Designing an antibody Fv against a Tetragenococcus DUF1659 domain-containing protein

Target sequence: MKNLENTKLTVELSQPGEDKTIKKNFNDVISEPNEAAVLALGETMANLAPAENELALVTEKVEYSHVQDAEEIVE

Starting Fv, with each chain numbered sequentially: VH: QVQLVQSGAEVKKPGASVKVSCKASGYTSTNAFMHWVRQAPGQGLEWMGETFLDYGIGTYNEKFKGKATMTRDTSTSTAYMELSSLRSEDTAVYYCTIIIYTKEQSSYWGQGTLVTVSS VL: DIVMTQTPLSLSVTPGQPASISCRSSQSVQLFPGVQMLEWYLQKPGQSPKLLIYKGSNRASGVPDRFSGSGSGTDFTLKISRVEAEDVGVYYCFQNLESPATFGQGTKLEIK

Predicted structure:
């Protein structure tokens, strides 16, 4: 049985003159979002930044587990 | 002018479900997040989860995964919070609130919905 | 989870006197320098919460200038320069840097 355990989105924003991005995490996302929704989320977070920061990317990390079916074992 | 109007108070028995509605009007921004917050009698505020309204992305507080389900009907501008397998400790006022992330952040709250769970 | 700790949990203030409420987070709530994902709310008796301060120090629209927020990283303060009768209620700090978003325990302000 395959179980969706977790979906995490990390919005990365660029900083002028910096190699490092600034990251905002969204843990425990309910469902697998489509690409347009993910990018819109990223742009919304970029609105919080100083005007010179831009959306660099959004990373999606999905975790599944695979477990043996225990439902057929009564007791 | 943003208004959030929630459904009326509910009395439920343990094990039942309840579906709280939150109708949003007057907002035009695509940068809106709806949050659900509960407050047990005499207690503080507890964050339950959020939805990125026009795009359907939602995150839950892990405490409420499997307990709460957030949905919306865009045709009526109405969001819903369904709580399943109710227990007496789920007795609380449930709020919907919208946070809009523009240059000047704004926040709007529904009036709250009391859900009472008793034998 | 980021734990938000408010002190004091209650205070009693003579009208016209200042009040100060502290909020400490277990981790930094800074997204950018000058952008703290920290908000202050007031819940007046029998009402829904209302936003007072966003991003650590910005007053929300319609909030009187006697309210001010300050701090960065993990230590934040809400100040009321001259408490008025309508300021009675419970004040909450709130972080939305990391999911789950979390509230402080609340600080009840009363008039003595």
């Amino acid at each position: 049985m395959k179980n969706l355990e977790n979906t995490k989105l990390t919005v990365e924003l660029s900083q002028p003159g910096e190699d490092k991005t600034i990251k905002k995490n969204f843990n425990d996302v309910i469902s697998e979002p489509n690409e347009a929704a993910v990018l819109a989320l990223g742009e919304t977070m970029a609105n919080l930044a100083p005007a010179e920061n831009e959306l660099a990317l959004v990373t999606e990390k999905v975790e599944y587990s695979h477990v043996q079916d225990a439902e057929e074992i009564v007791e | 002018q943003v208004q959030l109007v929630q459904s009326g108070a509910e009395v439920k028995k343990p094990g039942a479900s309840v579906k709280v509605s939150c109708k949003a009007s007057g907002y035009t921004s695509t940068n809106a997040f709806m949050h659900w917050v509960r407050q047990a009698p005499g207690q503080g505020l507890e964050w339950m989860g959020e939805t990125f309204l026009d795009y359907g992305i939602g995150t839950y507080n892990e405490k409420f995964k499997g307990k709460a389900t957030m949905t919306r009907d865009t045709s009526t501008s109405t969001a819903y919070m369904e709580l399943s397998s109710l227990r007496s400790e789920d007795t609380a006022v449930y709020y919907c609130t919208i946070i809009i992330y523009t240059k000047e952040q704004s926040s709007y709250w529904g009036q709250g919905t009391l859900v009472t769970v008793s034998s | 989870d980021i734990v938000m700790t408010q002190t004091p949990l209650s205070l009693s203030v003579t009208p016209g006197q200042p009040a100060s409420i502290s909020c400490r987070s277990s981790q930094s709530v800074q997204l950018f320098p000058g952008v703290q994902m920290l908000e202050w709310y007031l819940q007046k008796p029998g009402q829904s919460p209302k936003l007072l301060i966003y991003k650590g120090s910005n007053r929300a629209s319609g909030v009187p200038d006697r309210f001010s927020g300050s701090g960065s990283g993990t230590d934040f303060t809400l100040k009321i320069s001259r408490v008025e009768a309508e300021d009675v209620g419970v004040y909450y700090c709130f972080q939305n840097l990391e999911s789950p978003a979390t509230f402080g325990q609340g600080t009840k302000l009363e008039i003595k």

All structures and effects here are computational, with each outcome decided by prediction rather than by an assay.

1. What does VH Asn31Gln do in CDR-H1, where the asparagine packs against and hydrogen-bonds to Thr44 on a target helix? Result: The mutation is predicted to be neutral, so the starting design remains the reference, the best so far. Glutamine still touches Thr44 but hydrogen-bonds to target Asn47 instead, apparently an even trade.

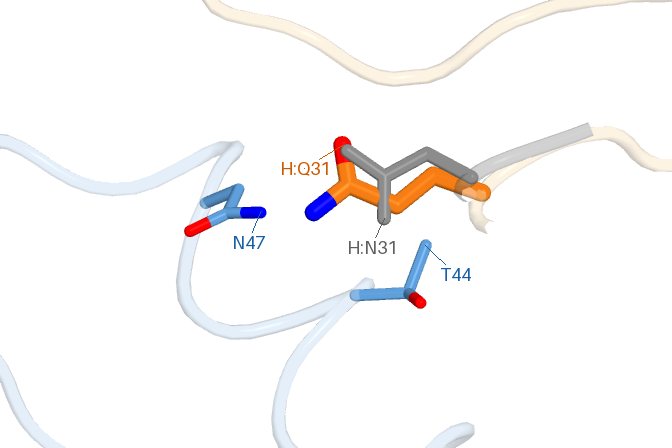
VH Asn31Gln near target Thr44 and Asn47, with the old side chain gray, the new one orange and target residues blue. Throughout, dashed lines are the polar contacts of just the one model drawn; only those that persist from model to model count as bonds in the text.

2. In CDR-H3, VH Tyr101 rests against target Thr44 and Leu48. How does VH Tyr101Arg compare? Result: Predicted affinity is essentially unchanged, and tyrosine stays. Arginine only grazes target Thr44, Met45 and Leu48, which suggests that the ring's packing contributes little.

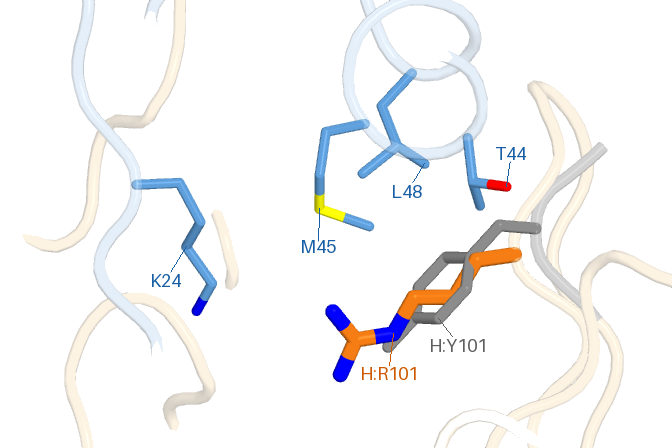
VH Tyr101Arg with target Lys24, Thr44, Met45 and Leu48.

3. What follows from VL Leu31Trp in CDR-L1, where leucine touches target Lys24 and Leu48? Result: Predicted binding is stronger, and this design becomes the reference. Tryptophan keeps both contacts, adds target Leu13, Ile22 and Met45, and hydrogen-bonds to the backbone of target Lys23. Its broad ring probably suits this largely nonpolar patch between strands and helix, while also offering an NH donor.

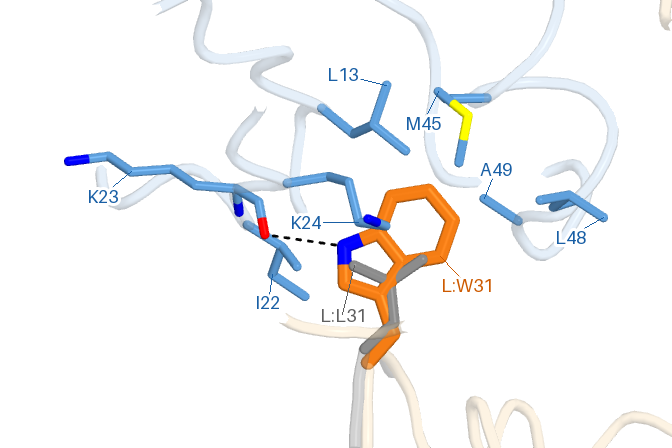
VL Leu31Trp among target Leu13, Ile22, Lys23, Lys24, Met45 and Leu48.

4. VH Phe52 in CDR-H2 lies on the target helix at Ala40, Leu41 and Thr44, while VL Ser99 in CDR-L3 just brushes target Asn27. How does VH Phe52Thr + VL Ser99Phe fare? Result: The pair ranks lower and is dropped. VL Phe99 reaches target Phe26, but VH Thr52 makes no consistent contact. Lost helix packing is a plausible cause, though the two effects cannot be separated.

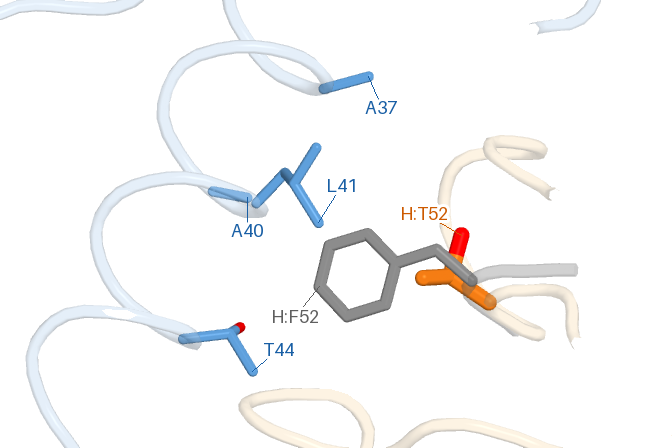
VH Phe52Thr beside target Ala37, Ala40, Leu41 and Thr44.

5. What about VH Phe52Leu alone, replacing the same ring over target Ala40, Leu41 and Thr44? Result: This is a predicted gain, and it joins VL Trp31 in the reference. Leucine keeps all three contacts. Nearby, VH Phe33 trades target Phe26 for Thr44, VH Ile57 reaches target Val38, and VH Tyr60 gains a backbone hydrogen bond with target Asp28. Leucine may be large enough to cover the helix while letting its neighbors settle closer.

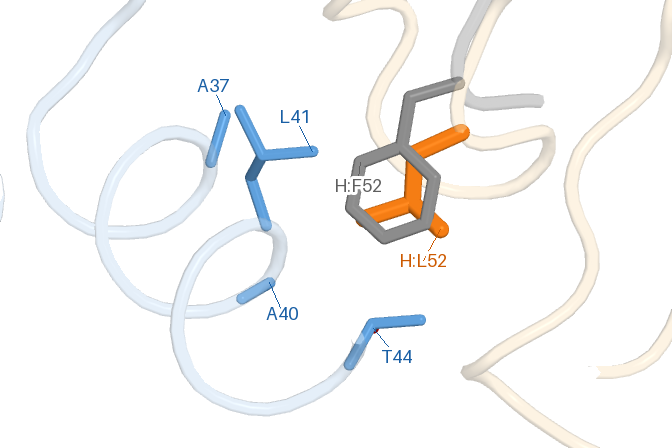
VH Phe52Leu against target Ala37, Ala40, Leu41 and Thr44.

6. VH Gly58 in CDR-H2 forms a backbone-to-backbone hydrogen bond with target Ile30, and VL Asn96 in CDR-L3 bonds through its backbone to target Lys24. What is the effect of VH Gly58Leu + VL Asn96Asp? Result: Predicted affinity decreases, so neither mutation is kept. Both bonds survive and the leucine packs against Ile30, but VH Thr59 loses target Phe26 and Asn27, and VH Ile57 loses target Val38. CDR-H2 may have shifted, although this round cannot assign the loss to either mutation.

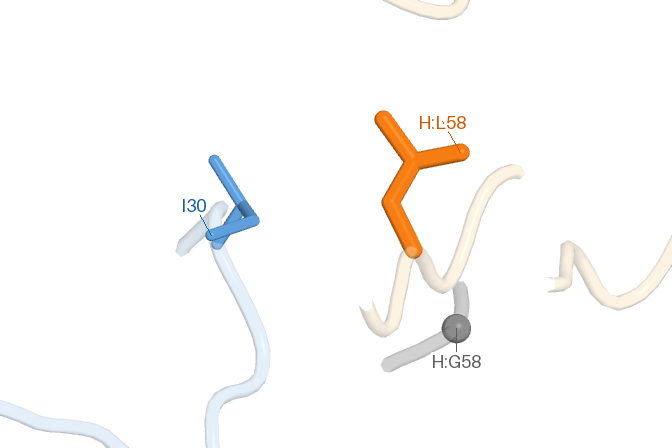
VH Gly58Leu next to target Ile30.

7. How does VH Leu52Phe + VL Phe32Gly compare? The leucine touches target Ala40, Leu41 and Thr44, and the CDR-L1 phenylalanine touches target Leu13, Ile22, Ala49, Pro50 and Asn53. Result: The two designs rank about level, and the reference stands. VH Phe52 covers the same helix residues, while glycine makes only faint contact. VL Trp31 gains packing with target Val11 and Lys23 and a hydrogen bond to the backbone of target Met45, perhaps making up for the missing ring.

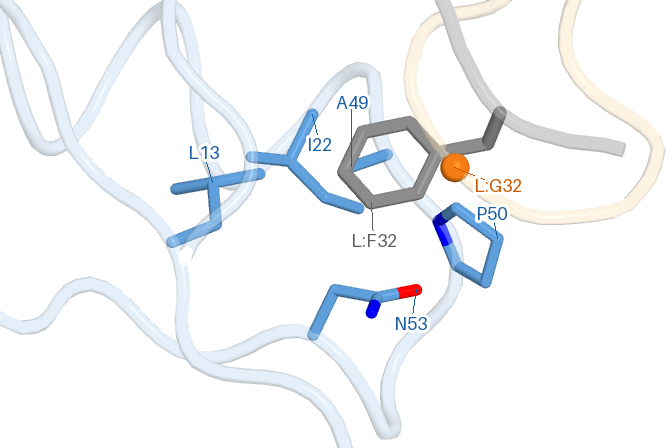
VL Phe32Gly with target Leu13, Ile22, Ala49, Pro50 and Asn53.

8. What happens with VH Tyr101Phe, which removes the hydroxyl from the ring touching target Thr44 and Leu48? Result: No clear change in binding is predicted, and tyrosine is retained. Phenylalanine makes the same contacts, so the hydroxyl appears dispensable.

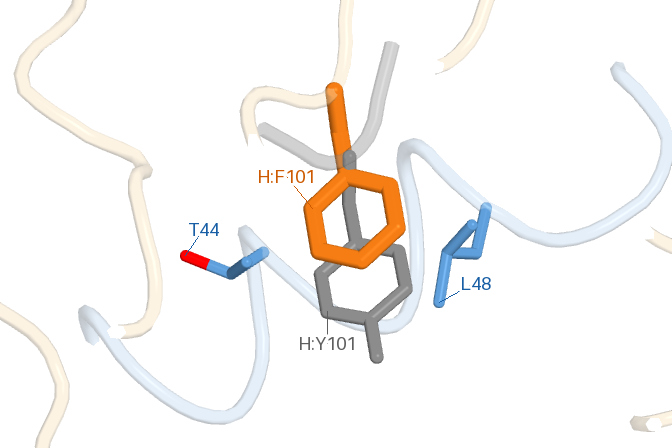
VH Tyr101Phe beside target Thr44 and Leu48.

9. In the reference, VL Trp31 touches target Leu13, Lys24, Met45, Leu48 and Ala49 and hydrogen-bonds to the backbone of target Lys23. What does VL Trp31Met do? Result: A large predicted loss follows, and tryptophan stays. Methionine touches only Lys24 and Leu48, as the original leucine did. Being hydrophobic seems insufficient here, since neither aliphatic side chain supplies the ring's breadth or its hydrogen bond.

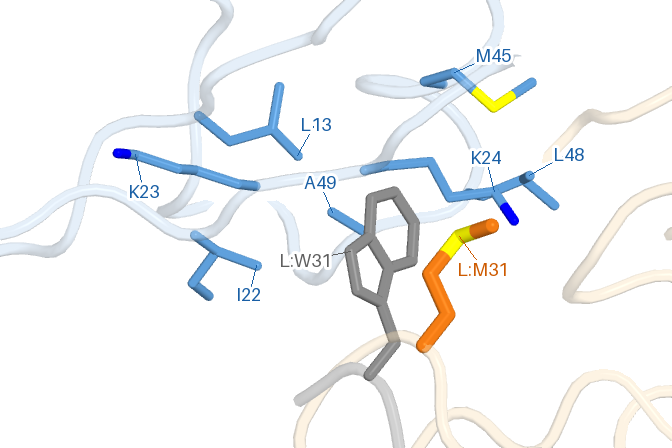
VL Trp31Met among target Leu13, Ile22, Lys23, Lys24, Met45, Leu48 and Ala49.

10. VH Ile57 in CDR-H2 contacts target Leu9, Pro33, Ala37, Val38 and Leu41, and VL Met37 in CDR-L1 contacts target Leu48. Where does VH Ile57Val + VL Met37Phe rank? Result: The pair is predicted to be beneficial, and both mutations enter the reference. Valine keeps only Ala37 and Leu41, while phenylalanine spans target Lys24, Met45 and Leu48. In the framework, VH Lys65 gains a hydrogen bond to target Asn6. The new ring may fill out the patch beside VL Trp31, but neither mutation is tested alone.

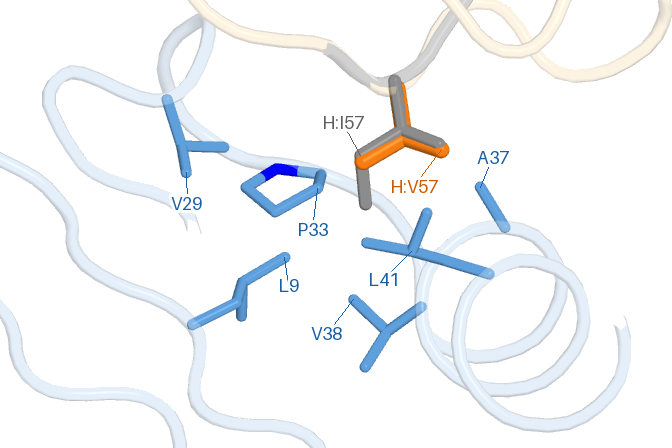
VH Ile57Val with target Leu9, Pro33, Ala37, Val38 and Leu41.

11. VH Leu52 now touches target Ala40 and Leu41. What does VH Leu52Phe do by itself in this setting? Result: Predicted binding is weaker, so leucine is kept. The ring adds target Thr44, but VH Val57 loses target Leu41 and VH Lys65 loses its bond to target Asn6. As in round 5, the bulkier residue seems to hinder its neighbors, a cost that the second mutation in round 7 may have masked.

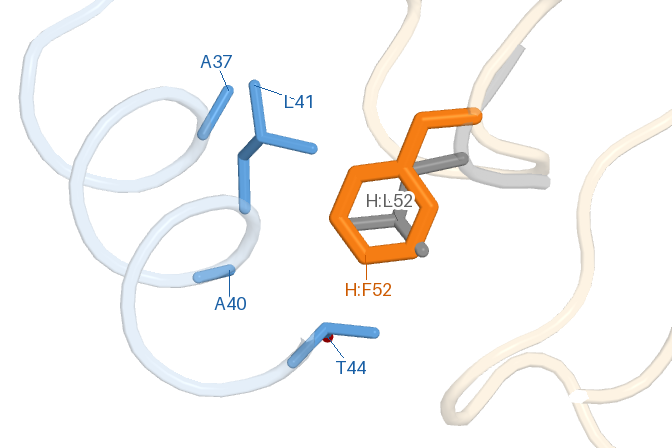
VH Leu52Phe against target Ala37, Ala40, Leu41 and Thr44.

12. How does VH Gly58Leu fare alone, at the glycine whose backbone pairs with target Ile30? Result: It is predicted to be deleterious and is discarded. The backbone bond persists, but VH Lys65 loses its hydrogen bond to target Asn6 and its packing and salt bridge with target Asp28. Both designs with leucine here lose nearby contacts, suggesting that glycine helps this segment lie against the target loop.

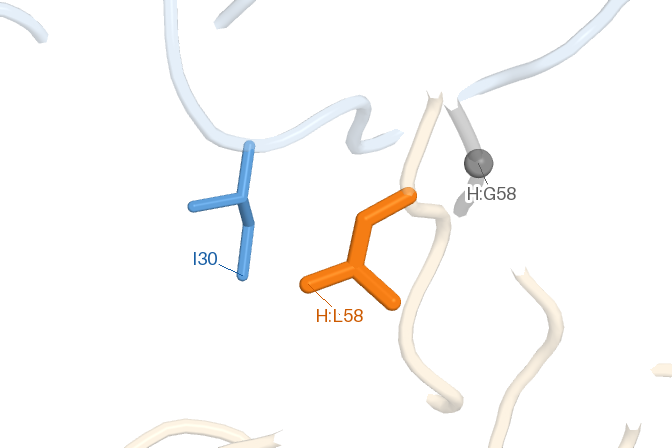
VH Gly58Leu beside target Ile30.

13. In CDR-H2, VH Tyr55 covers Ala37 and Ala40 of the target helix. What comes of VH Tyr55Thr? Result: The design ranks lower, leaving the reference unchanged. Threonine reaches only Ala37. Small alanines leave a flat surface, which a ring probably covers better than a short side chain can.

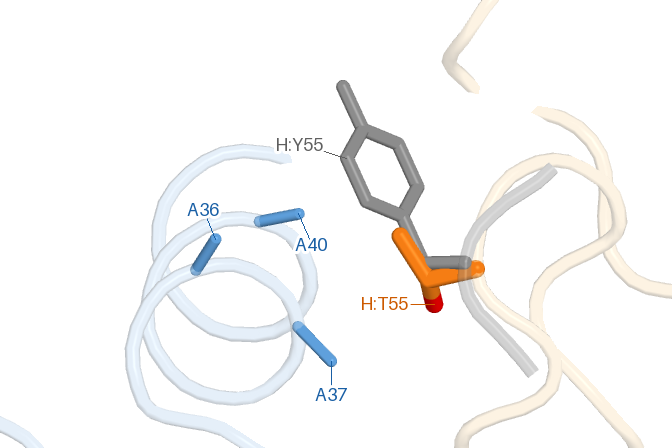
VH Tyr55Thr near target Ala36, Ala37 and Ala40.

14. With VH Tyr101 now touching only target Leu48, what does VH Tyr101Arg do? Result: The predicted effect is neutral, and the mutation is not carried forward. Arginine also packs against Leu48, presumably through its carbon chain, and VH Asn31 regains a hydrogen bond to target Thr44. The position appears tolerant in both settings.

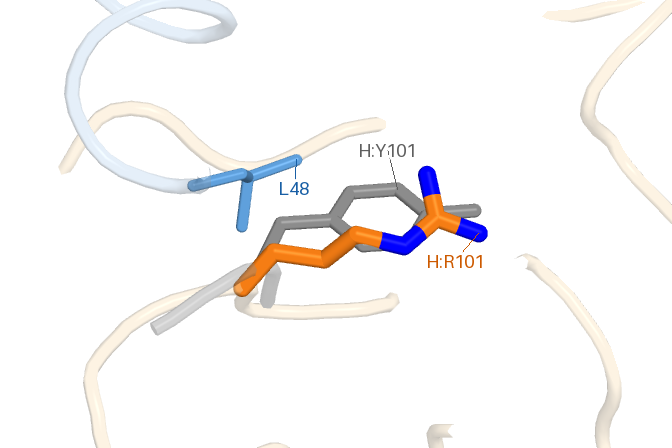
VH Tyr101Arg next to target Leu48.

15. VL Phe32 rests on target Leu13, Ile22, Ala49, Pro50 and Asn53. How does VL Phe32Lys compare? Result: Predicted affinity decreases sharply, and phenylalanine remains. Lysine hydrogen-bonds to Asn53 and retains Ile22 and Pro50, but gives up Leu13 and Ala49. Farther away, VH Lys65 loses contacts with target Asn6 and Asp28. Because glycine is tolerated in the paired change of round 7, a charge in this mostly nonpolar patch may matter more than the missing ring.

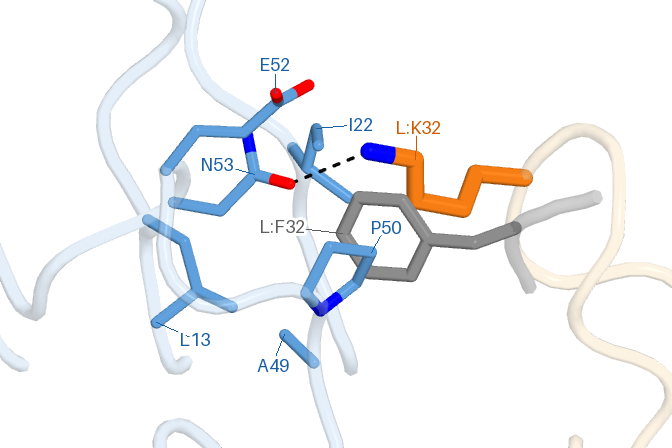
VL Phe32Lys with target Leu13, Ile22, Ala49, Pro50, Glu52 and Asn53.

16. What is the effect of VH Val57Trp, where valine touches target Ala37 and Leu41? Result: Predicted binding is much weaker, and the mutation is set aside. Tryptophan adds target Phe26 and Val29, but VH Thr59 loses target Phe26 and Asn27, and VH Lys65 loses a hydrogen bond to the backbone of target Glu5. A site that accommodates isoleucine or valine may fit this large ring only by displacing its neighbors.

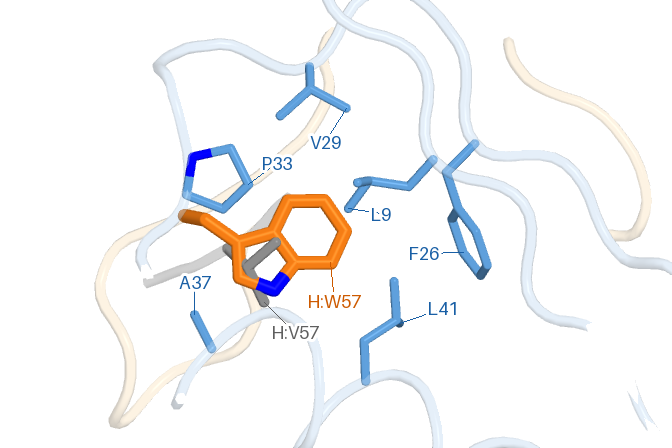
VH Val57Trp among target Leu9, Phe26, Val29, Pro33, Ala37 and Leu41.

The best design comes from round 10 and carries VH Phe52Leu + VH Ile57Val + VL Leu31Trp + VL Met37Phe. It ranks far higher than the start, and its predicted interface is of moderate confidence.

Final Fv: VH: QVQLVQSGAEVKKPGASVKVSCKASGYTSTNAFMHWVRQAPGQGLEWMGETLLDYGVGTYNEKFKGKATMTRDTSTSTAYMELSSLRSEDTAVYYCTIIIYTKEQSSYWGQGTLVTVSS VL: DIVMTQTPLSLSVTPGQPASISCRSSQSVQWFPGVQFLEWYLQKPGQSPKLLIYKGSNRASGVPDRFSGSGSGTDFTLKISRVEAEDVGVYYCFQNLESPATFGQGTKLEIK

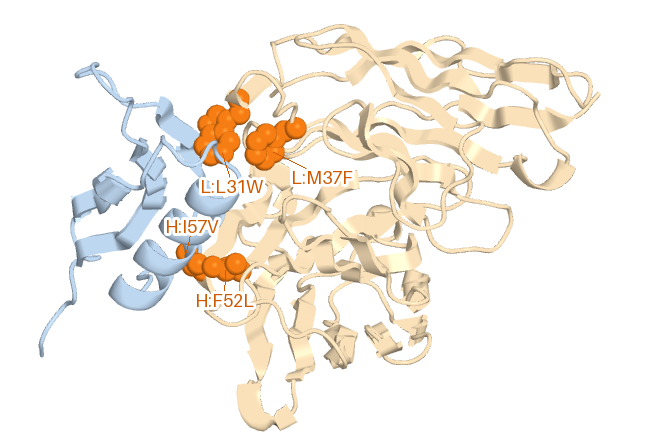
The final complex, with the target pale blue, the binder pale orange and side chains that differ from the start as orange spheres.

On the VL side, the predictions favor aromatic cover of the patch formed by target Leu13, Ile22, Lys24, Met45, Leu48 and Ala49. VL Trp31 has the clearest support, combining broad packing with a hydrogen bond to the target backbone. VL Phe32 and VL Phe37 accompany it, though the benefit of the latter is seen only together with VH Val57.

Along the target helix at Ala37, Ala40 and Leu41, the predictions favor closely sized side chains: leucine at VH 52, a compact branched residue at VH 57 and a ring at VH 55. They also favor glycine at VH 58, whose backbone pairs with target Ile30, and leaving VH Thr59 and VH Lys65 undisturbed against the target around Phe26 to Asp28. VH 31 and VH 101 tolerate the substitutions tried.

The changes to avoid, by these predictions, are a slimmer side chain at VL 31, lysine at VL 32, threonine at VH 55, and extra bulk at VH 52, 57 or 58, where a mutated residue's new contacts can come at its neighbors' expense.